# Varying a nanobody against a HicA-like toxin

Our target is the HicA-like toxin of a bacterial HicAB toxin-antitoxin system.

Here is its sequence: MTIGANSDTMRHEQKIIEQMRGEPANVRFNDLFKVCETYFGTARQSGSSHAVFKMPWPGDPRVNIQNDHGKAKVYQVRQVLEAIDKLKERQS

And here is the starting nanobody, numbered straight along the chain: QLQLVESGGGLVQAGGSMRLSCAASGSISLLIMGWHRQAPGKQRELVAAIAAGITLYDDSVKGRFTISRDNTKNTVYLQMNSLKVEDTAVYYCARGLDWLGEADYWGQGTQVTVSS

Computed backbone of the complex, before any changes:
Amino acid sequence: MTIGANSDTMRHEQKIIEQMRGEPANVRFNDLFKVCETYFGTARQSGSSHAVFKMPWPGDPRVNIQNDHGKAKVYQVRQVLEAIDKLKERQS
Amino acid sequence: QLQLVESGGGLVQAGGSMRLSCAASGSISLLIMGWHRQAPGKQRELVAAIAAGITLYDDSVKGRFTISRDNTKNTVYLQMNSLKVEDTAVYYCARGLDWLGEADYWGQGTQVTVSS
């Protein structure tokens, strides 16, 4: 059975993920923040320039993202992708 | 305020199956949703969670329990197979703040009792 999800929100976040993989230097901070909220939940610490998300694996690891003049930092985009991939590896 | 109502609990023999449902008063498509359980004398623990097409399970239920959701019905399900006496608990639906078990909205709970 196909579930009618909020397709605009899911397609938007999938487009952001595609951009993160292909053009990480062009990712907007606010788009990265939305991806992080979707996959990781509520930021543990957030503001206009900074957000921290807690990961669900041992060692109390965190993903940090920073607003650099409206853009995300490339290495943080890559860290978020790695965290999403790791989250997917842990499912069932 | 999001309201969550569990149903489907009851008595089942070990080895049996049971499906729990959690009806939400609003959209859950963008949320982390989870099932927690609390056995007598124990702390409430996260059993399974779902968000963004990803599911996570506690090791004690992996392979036996399946979390799913129907966003058009704003409903989350927990299919429980191969039930064991140690699965006996009150099961709660919750809106998660993370994948680690923090949550800000809780249902009232539904009792699951597995008899040998």

Every structure and every change in binding you will meet comes from a computational model, and none is measured.

## CDR2 and its neighbouring loops

We begin with tyrosine in place of Gly53, a CDR2 residue that only grazes the target's Gln91. The predicted consequence is weakened binding. The variant has no reliable bound structure, so we can only suspect that the ring is hard to accommodate. The starting design remains our template, the best design so far and the one we build on.

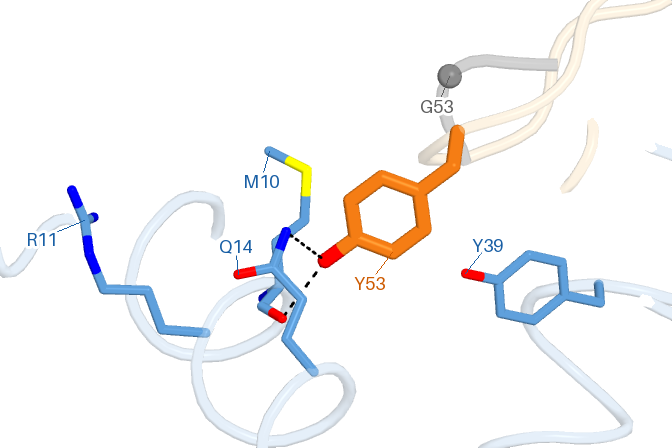
Tyrosine (orange) in place of the binder's Gly53 (gray), with the target's Met10, Arg11, Gln14 and Tyr39 in blue. Only one of the repeated predictions is pictured each time, with dashes for its possible hydrogen bonds; the description keeps to bonds found in a majority of the models.

Over in CDR3, we put tryptophan in place of Asp98, which forms a salt bridge with the target's Arg44. Benchmarked against the template, this variant ranks lower for predicted binding. Its placement is uncertain, but tryptophan is bulky and has no charge to offer the arginine, and either could matter.

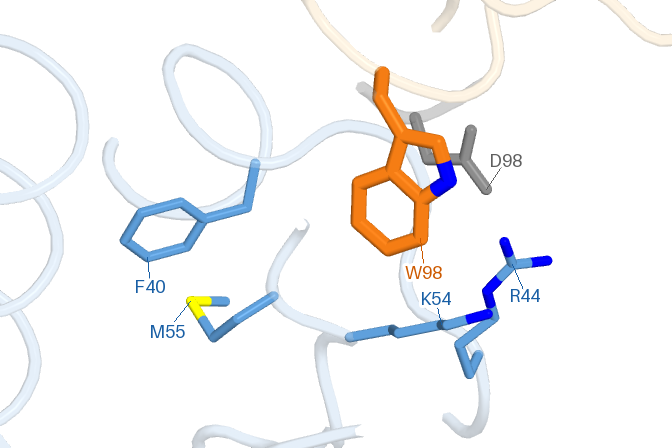
Tryptophan in place of Asp98, with the target's Phe40, Arg44, Lys54 and Met55.

Back in CDR2, take valine in place of Ile54, which rests against the target's Tyr39, Leu87 and Lys88. Our calculations indicate that this disfavors complex formation, and they give no dependable structure. Valine is one carbon shorter and may fill that patch less well, at least in this template.

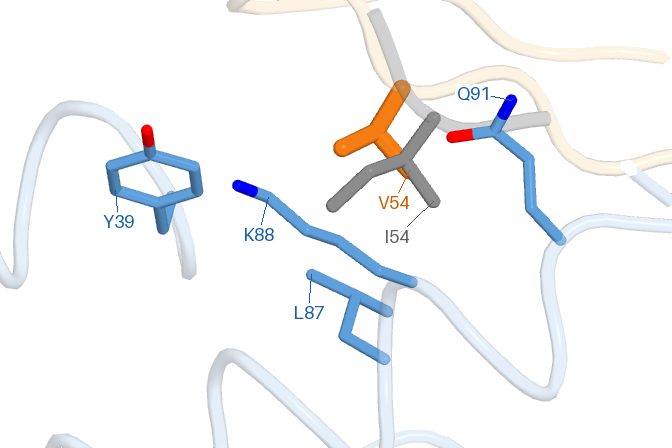
Valine in place of Ile54, with the target's Tyr39, Leu87, Lys88 and Gln91.

Now two mutations together: tyrosine in place of Leu30 in CDR1, and aspartate in place of Leu97 in CDR3. Leu30 touches the target's Thr9, while Leu97 hydrogen-bonds to the target's Thr42, backbone to backbone. The computed result is weaker binding. With no trustworthy picture of the complex, we cannot say which mutation is responsible.

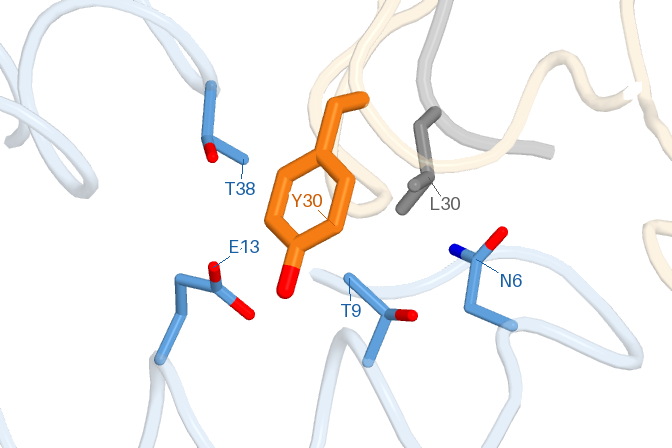
Tyrosine in place of Leu30, with the target's Asn6, Thr9, Glu13 and Thr38.

## CDR2 against the target's helices

The next step puts alanine in place of Thr55, whose backbone hydrogen-bonds to the target's Gln91. Against the template, this variant ranks higher for predicted binding, so we carry Ala55 forward. The hydrogen bond stays, as it does not need the threonine side chain. The contacts leave the gain unexplained, though a smaller residue may sit more easily here.

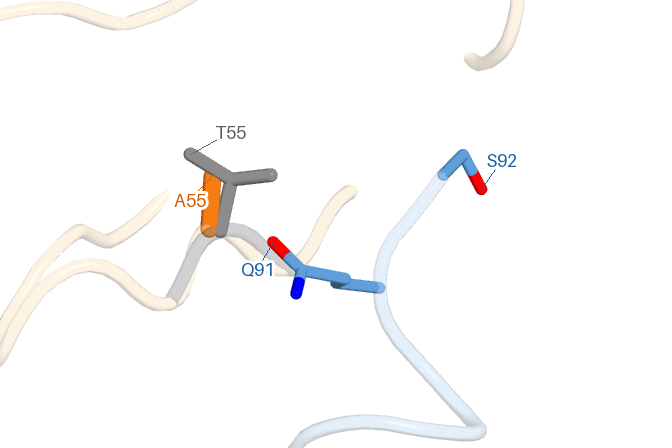
Alanine in place of Thr55, with the target's Gln91 and Ser92.

Consider aspartate in place of Gly53, the glycine that just brushes the target's Gln91. Our calculations indicate that this favors complex formation, and Asp53 joins Ala55 in the template. On the target, the new carboxylate finds a hydrogen bond with Tyr39 and a salt bridge with Lys88. The likely reason for the gain is that a short, negative side chain suits a hydroxyl and a positive charge lying close together.

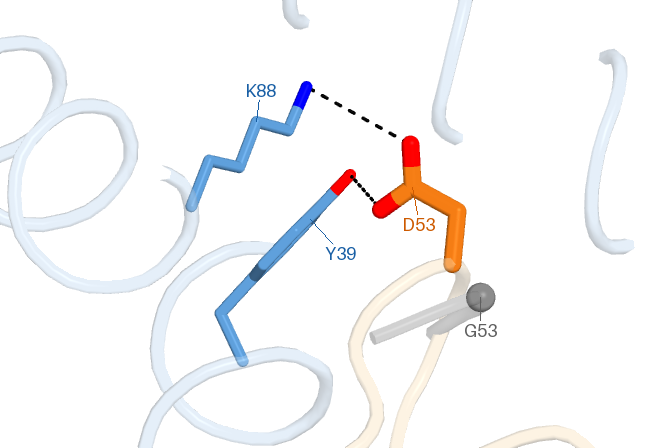
Aspartate in place of Gly53, with the target's Tyr39 and Lys88.

From here we try valine in place of Asp53, with valine in place of Ile54. Both old residues contact the target's Tyr39 and Lys88, and the isoleucine also reaches its Leu87. The predicted consequence is greatly weakened binding. No clear structure emerges. Losing the salt bridge is a plausible cause, but this step cannot separate the mutations.

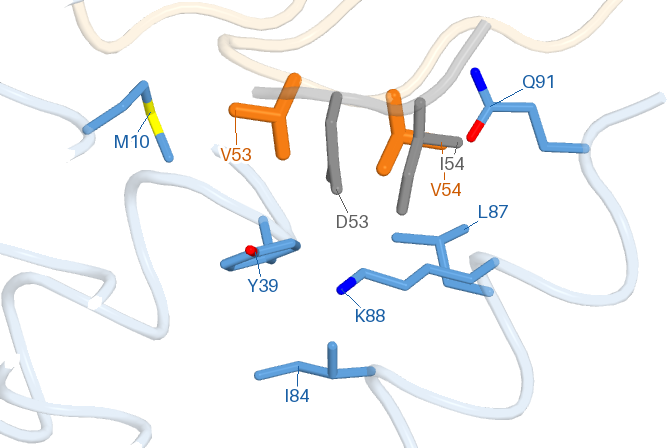
Valines in place of Asp53 and Ile54, with the target's Tyr39, Ile84, Leu87, Lys88 and Gln91.

What about histidine in place of Ala55, where the backbone bonds to the target's Gln91? Beside the template, this variant ranks far lower for computed binding. The bond survives, and in CDR1 the binder's Ser29 shifts from the target's Asn6 to its Thr9. That hardly explains so large a loss. Still, alanine outranks both threonine and histidine, which suggests a preference for a small side chain.

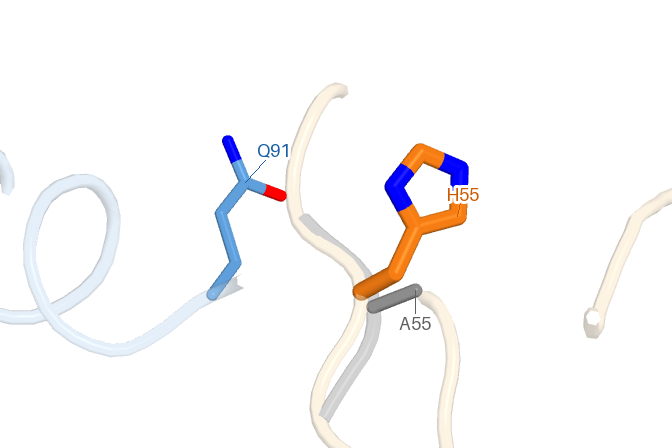
Histidine in place of Ala55, with the target's Gln91.

Next comes glycine in place of Ala52, with valine in place of Asp53. Both old residues touch the target's Tyr39, and the aspartate also pairs with its Lys88. By our calculations, the combination strongly disfavors complex formation. We get no reliable geometry. Glycine might loosen the loop, but its effect is mixed up with the loss of the charge.

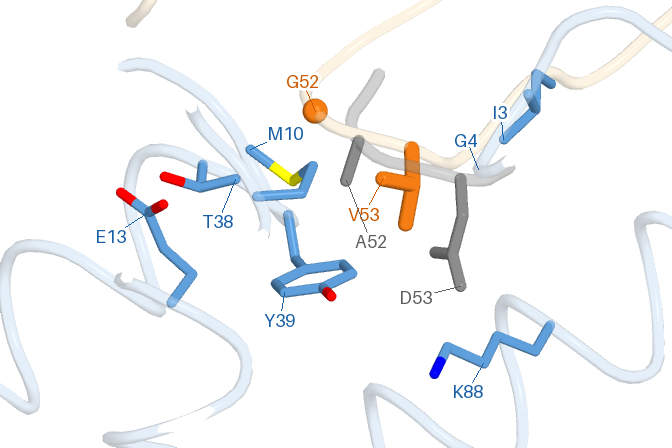
Glycine in place of Ala52 and valine in place of Asp53, with the target's Met10, Glu13, Thr38, Tyr39 and Lys88.

Now take valine in place of Asp53 alone, changing only that partner of the target's Tyr39 and Lys88. The modelled consequence is much weaker binding. The bound arrangement is uncertain, but valine's side chain can make neither a hydrogen bond nor a salt bridge, which probably explains the drop. This mutation could therefore account for the losses in both pairs that contain it.

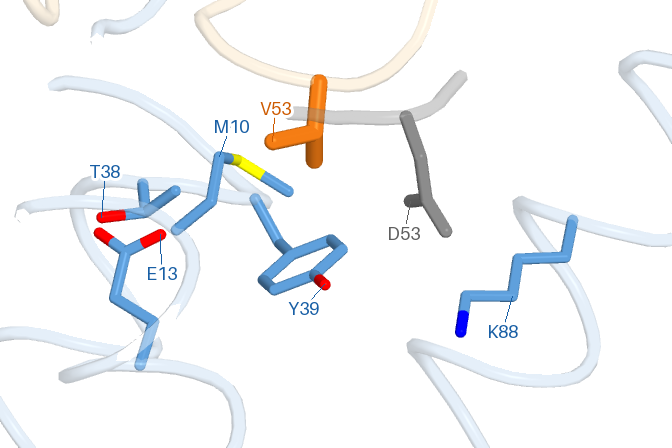
Valine in place of Asp53, with the target's Met10, Glu13, Thr38, Tyr39 and Lys88.

## CDR3 against the target's strands and loops

We return to CDR3 with lysine in place of Asp98, the salt-bridge partner of the target's Arg44. Compared with the template, this variant ranks far lower for predicted binding. It cannot be placed with any certainty. Repulsion is the natural suspect, since we are bringing a positive charge toward the target's Arg44 and Lys54.

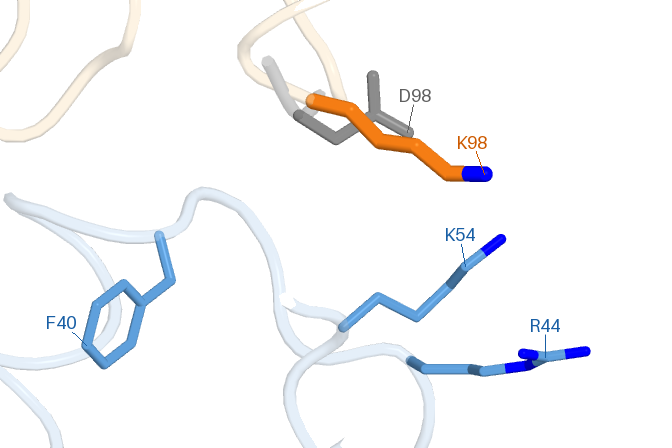
Lysine in place of Asp98, with the target's Phe40, Arg44 and Lys54.

This step combines asparagine in place of Asp98 with valine in place of Ile54. On the target, the aspartate pairs with Arg44, and the isoleucine lies against Tyr39, Leu87 and Lys88. Our calculations indicate that the pair is roughly neutral toward complex formation, so the template stays as it is.

The binder's Val54 keeps the isoleucine's partners, while Asn98 loses the salt bridge and only skims the target's Phe40 and Lys54. The binder's Ser29 and Leu30 let go of the target's Asn6 and Thr9, but the binder's Glu102 gains a salt bridge to the target's Lys54, which may compensate. Remember that Val54 alone ranks lower in the starting design, so its cost may depend on its surroundings.

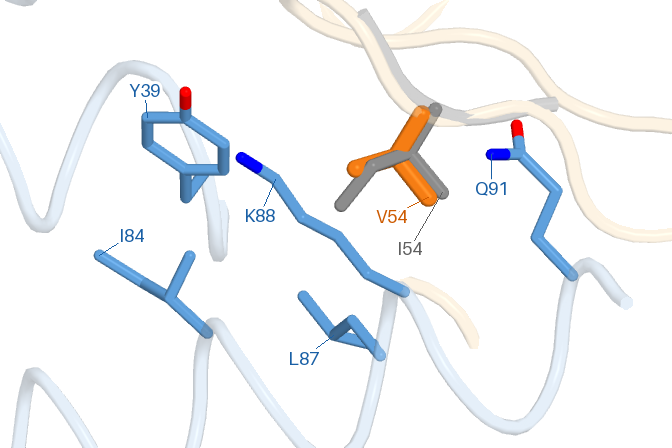
Valine in place of Ile54, with the target's Tyr39, Ile84, Leu87, Lys88 and Gln91.

Further along CDR3, we put phenylalanine in place of Leu100, which leans on the target's Lys54 and Pro56. The expected consequence is weakened binding. The ring keeps those partners and adds the target's Met55, but the binder's Trp99 loses the target's Leu87, and its Ser29 loses the target's Asn6. Perhaps the larger side chain wins its extra contact by displacing its neighbour.

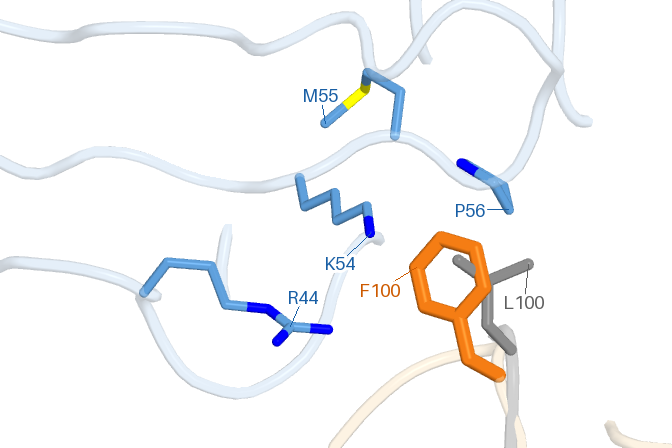
Phenylalanine in place of Leu100, with the target's Arg44, Lys54, Met55 and Pro56.

Then we have leucine in place of Asp98, again at the salt bridge to the target's Arg44. Benchmarked against the template, the variant ranks far lower for modelled binding, and it yields no convincing structure. Leucine is fairly close to aspartate in size, so polarity is probably what is missing. That fits the series at this position, where only asparagine is tolerated as a substitute, and we see it only alongside Val54.

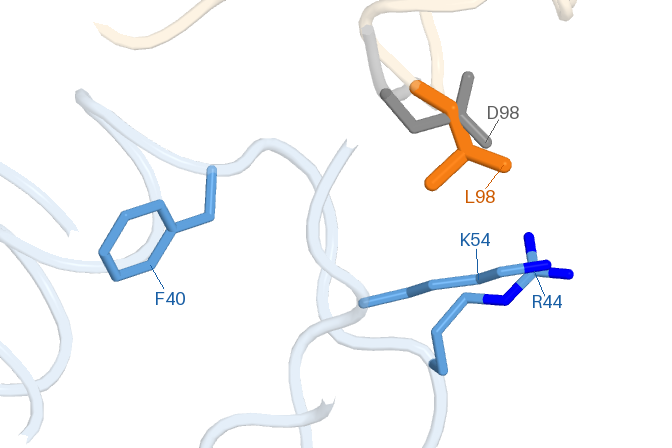
Leucine in place of Asp98, with the target's Phe40, Arg44 and Lys54.

Next door, try tyrosine in place of Leu97, whose main chain hydrogen-bonds to that of the target's Thr42. Our calculations say this strongly disfavors complex formation. Yet the bond remains, and the only contact lost is between the binder's Ser29 and the target's Asn6. The contacts do not explain a drop of this size.

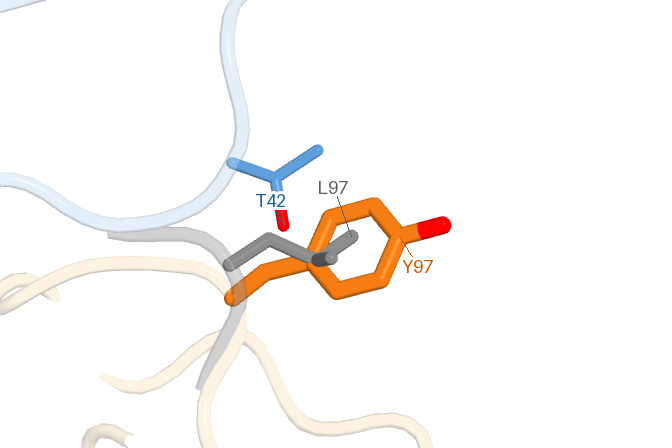
Tyrosine in place of Leu97, with the target's Thr42.

## Around CDR1

Here we pair leucine in place of Ile32 with valine in place of Asp53. Ile32, in CDR1, sits against the target's Gly41, and Asp53 engages the target's Tyr39 and Lys88. The predicted consequence is much weaker binding, with no dependable structure to inspect. Since Val53 causes a large loss by itself, we learn little about the leucine.

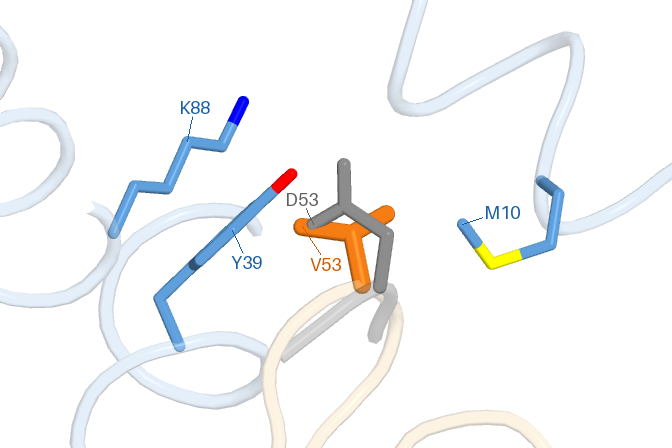
Valine in place of Asp53, laid onto the template's pose, with the target's Met10, Tyr39 and Lys88.

Now we pair leucine in place of Ile32 with alanine in place of Ser29. The old residues touch the target's Gly41 and Asn6, respectively. Against the template, this variant ranks higher for predicted binding, and we keep both mutations. Leu32 still meets the target's Gly41, Ala29 only grazes the target's Met10, and the binder's Ala51 now settles against the target's Tyr39. The loops may be seating a little differently, but neither mutation can take the credit alone.

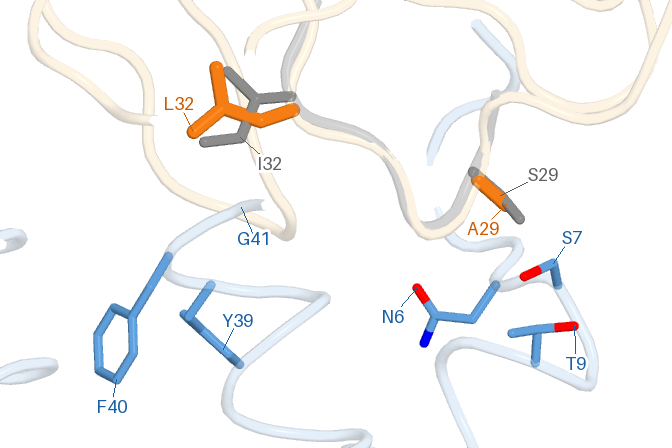
Alanine in place of Ser29 and leucine in place of Ile32, with the target's Asn6, Thr9, Tyr39, Phe40 and Gly41.

## The interface as a whole

That gives us the best design of the series, which ranks far above the start for predicted binding and has a confidently modelled interface.

It carries Ala29, Leu32, Asp53 and Ala55: QLQLVESGGGLVQAGGSMRLSCAASGSIALLLMGWHRQAPGKQRELVAAIAADIALYDDSVKGRFTISRDNTKNTVYLQMNSLKVEDTAVYYCARGLDWLGEADYWGQGTQVTVSS

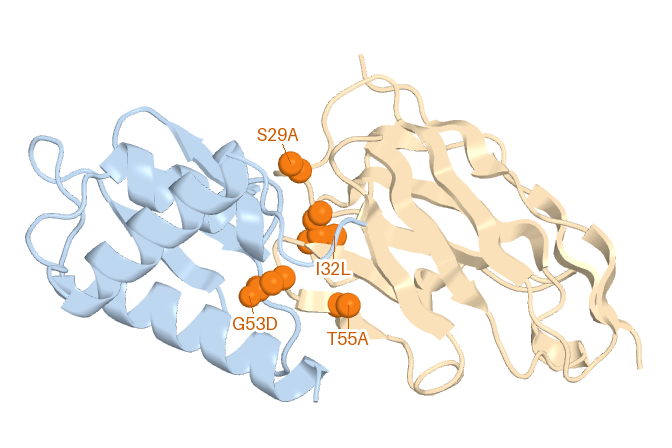
The final complex, with the target in pale blue, the binder in pale orange, and the side chains that differ from the start as orange spheres.

So what does this target want? In CDR2, the predictions favor aspartate at position 53, whose salt bridge to the target's Lys88 persists in the final model. They favor hydrophobic isoleucine at 54, against the target's Tyr39, Leu87 and Lys88, and a small residue at 55, where the backbone bonds to the target's Gln91. In CDR1, they prefer Ala29 and Leu32 as a pair.

In CDR3, they favor leucines at 97 and 100, and aspartate at 98 facing the target's Arg44. The binder's Trp99, which we never vary, hydrogen-bonds to the backbone of the target's Tyr39 and lies against its Pro56 and Leu87.

The predictions argue against valine or tyrosine at binder position 53, hydrophobic or positive side chains at 98, and the aromatic rings tried at 55, 97 and 100. And notice the lesson of positions 55 and 97: even where the contact runs through the backbone, the side chain can matter greatly to predicted binding.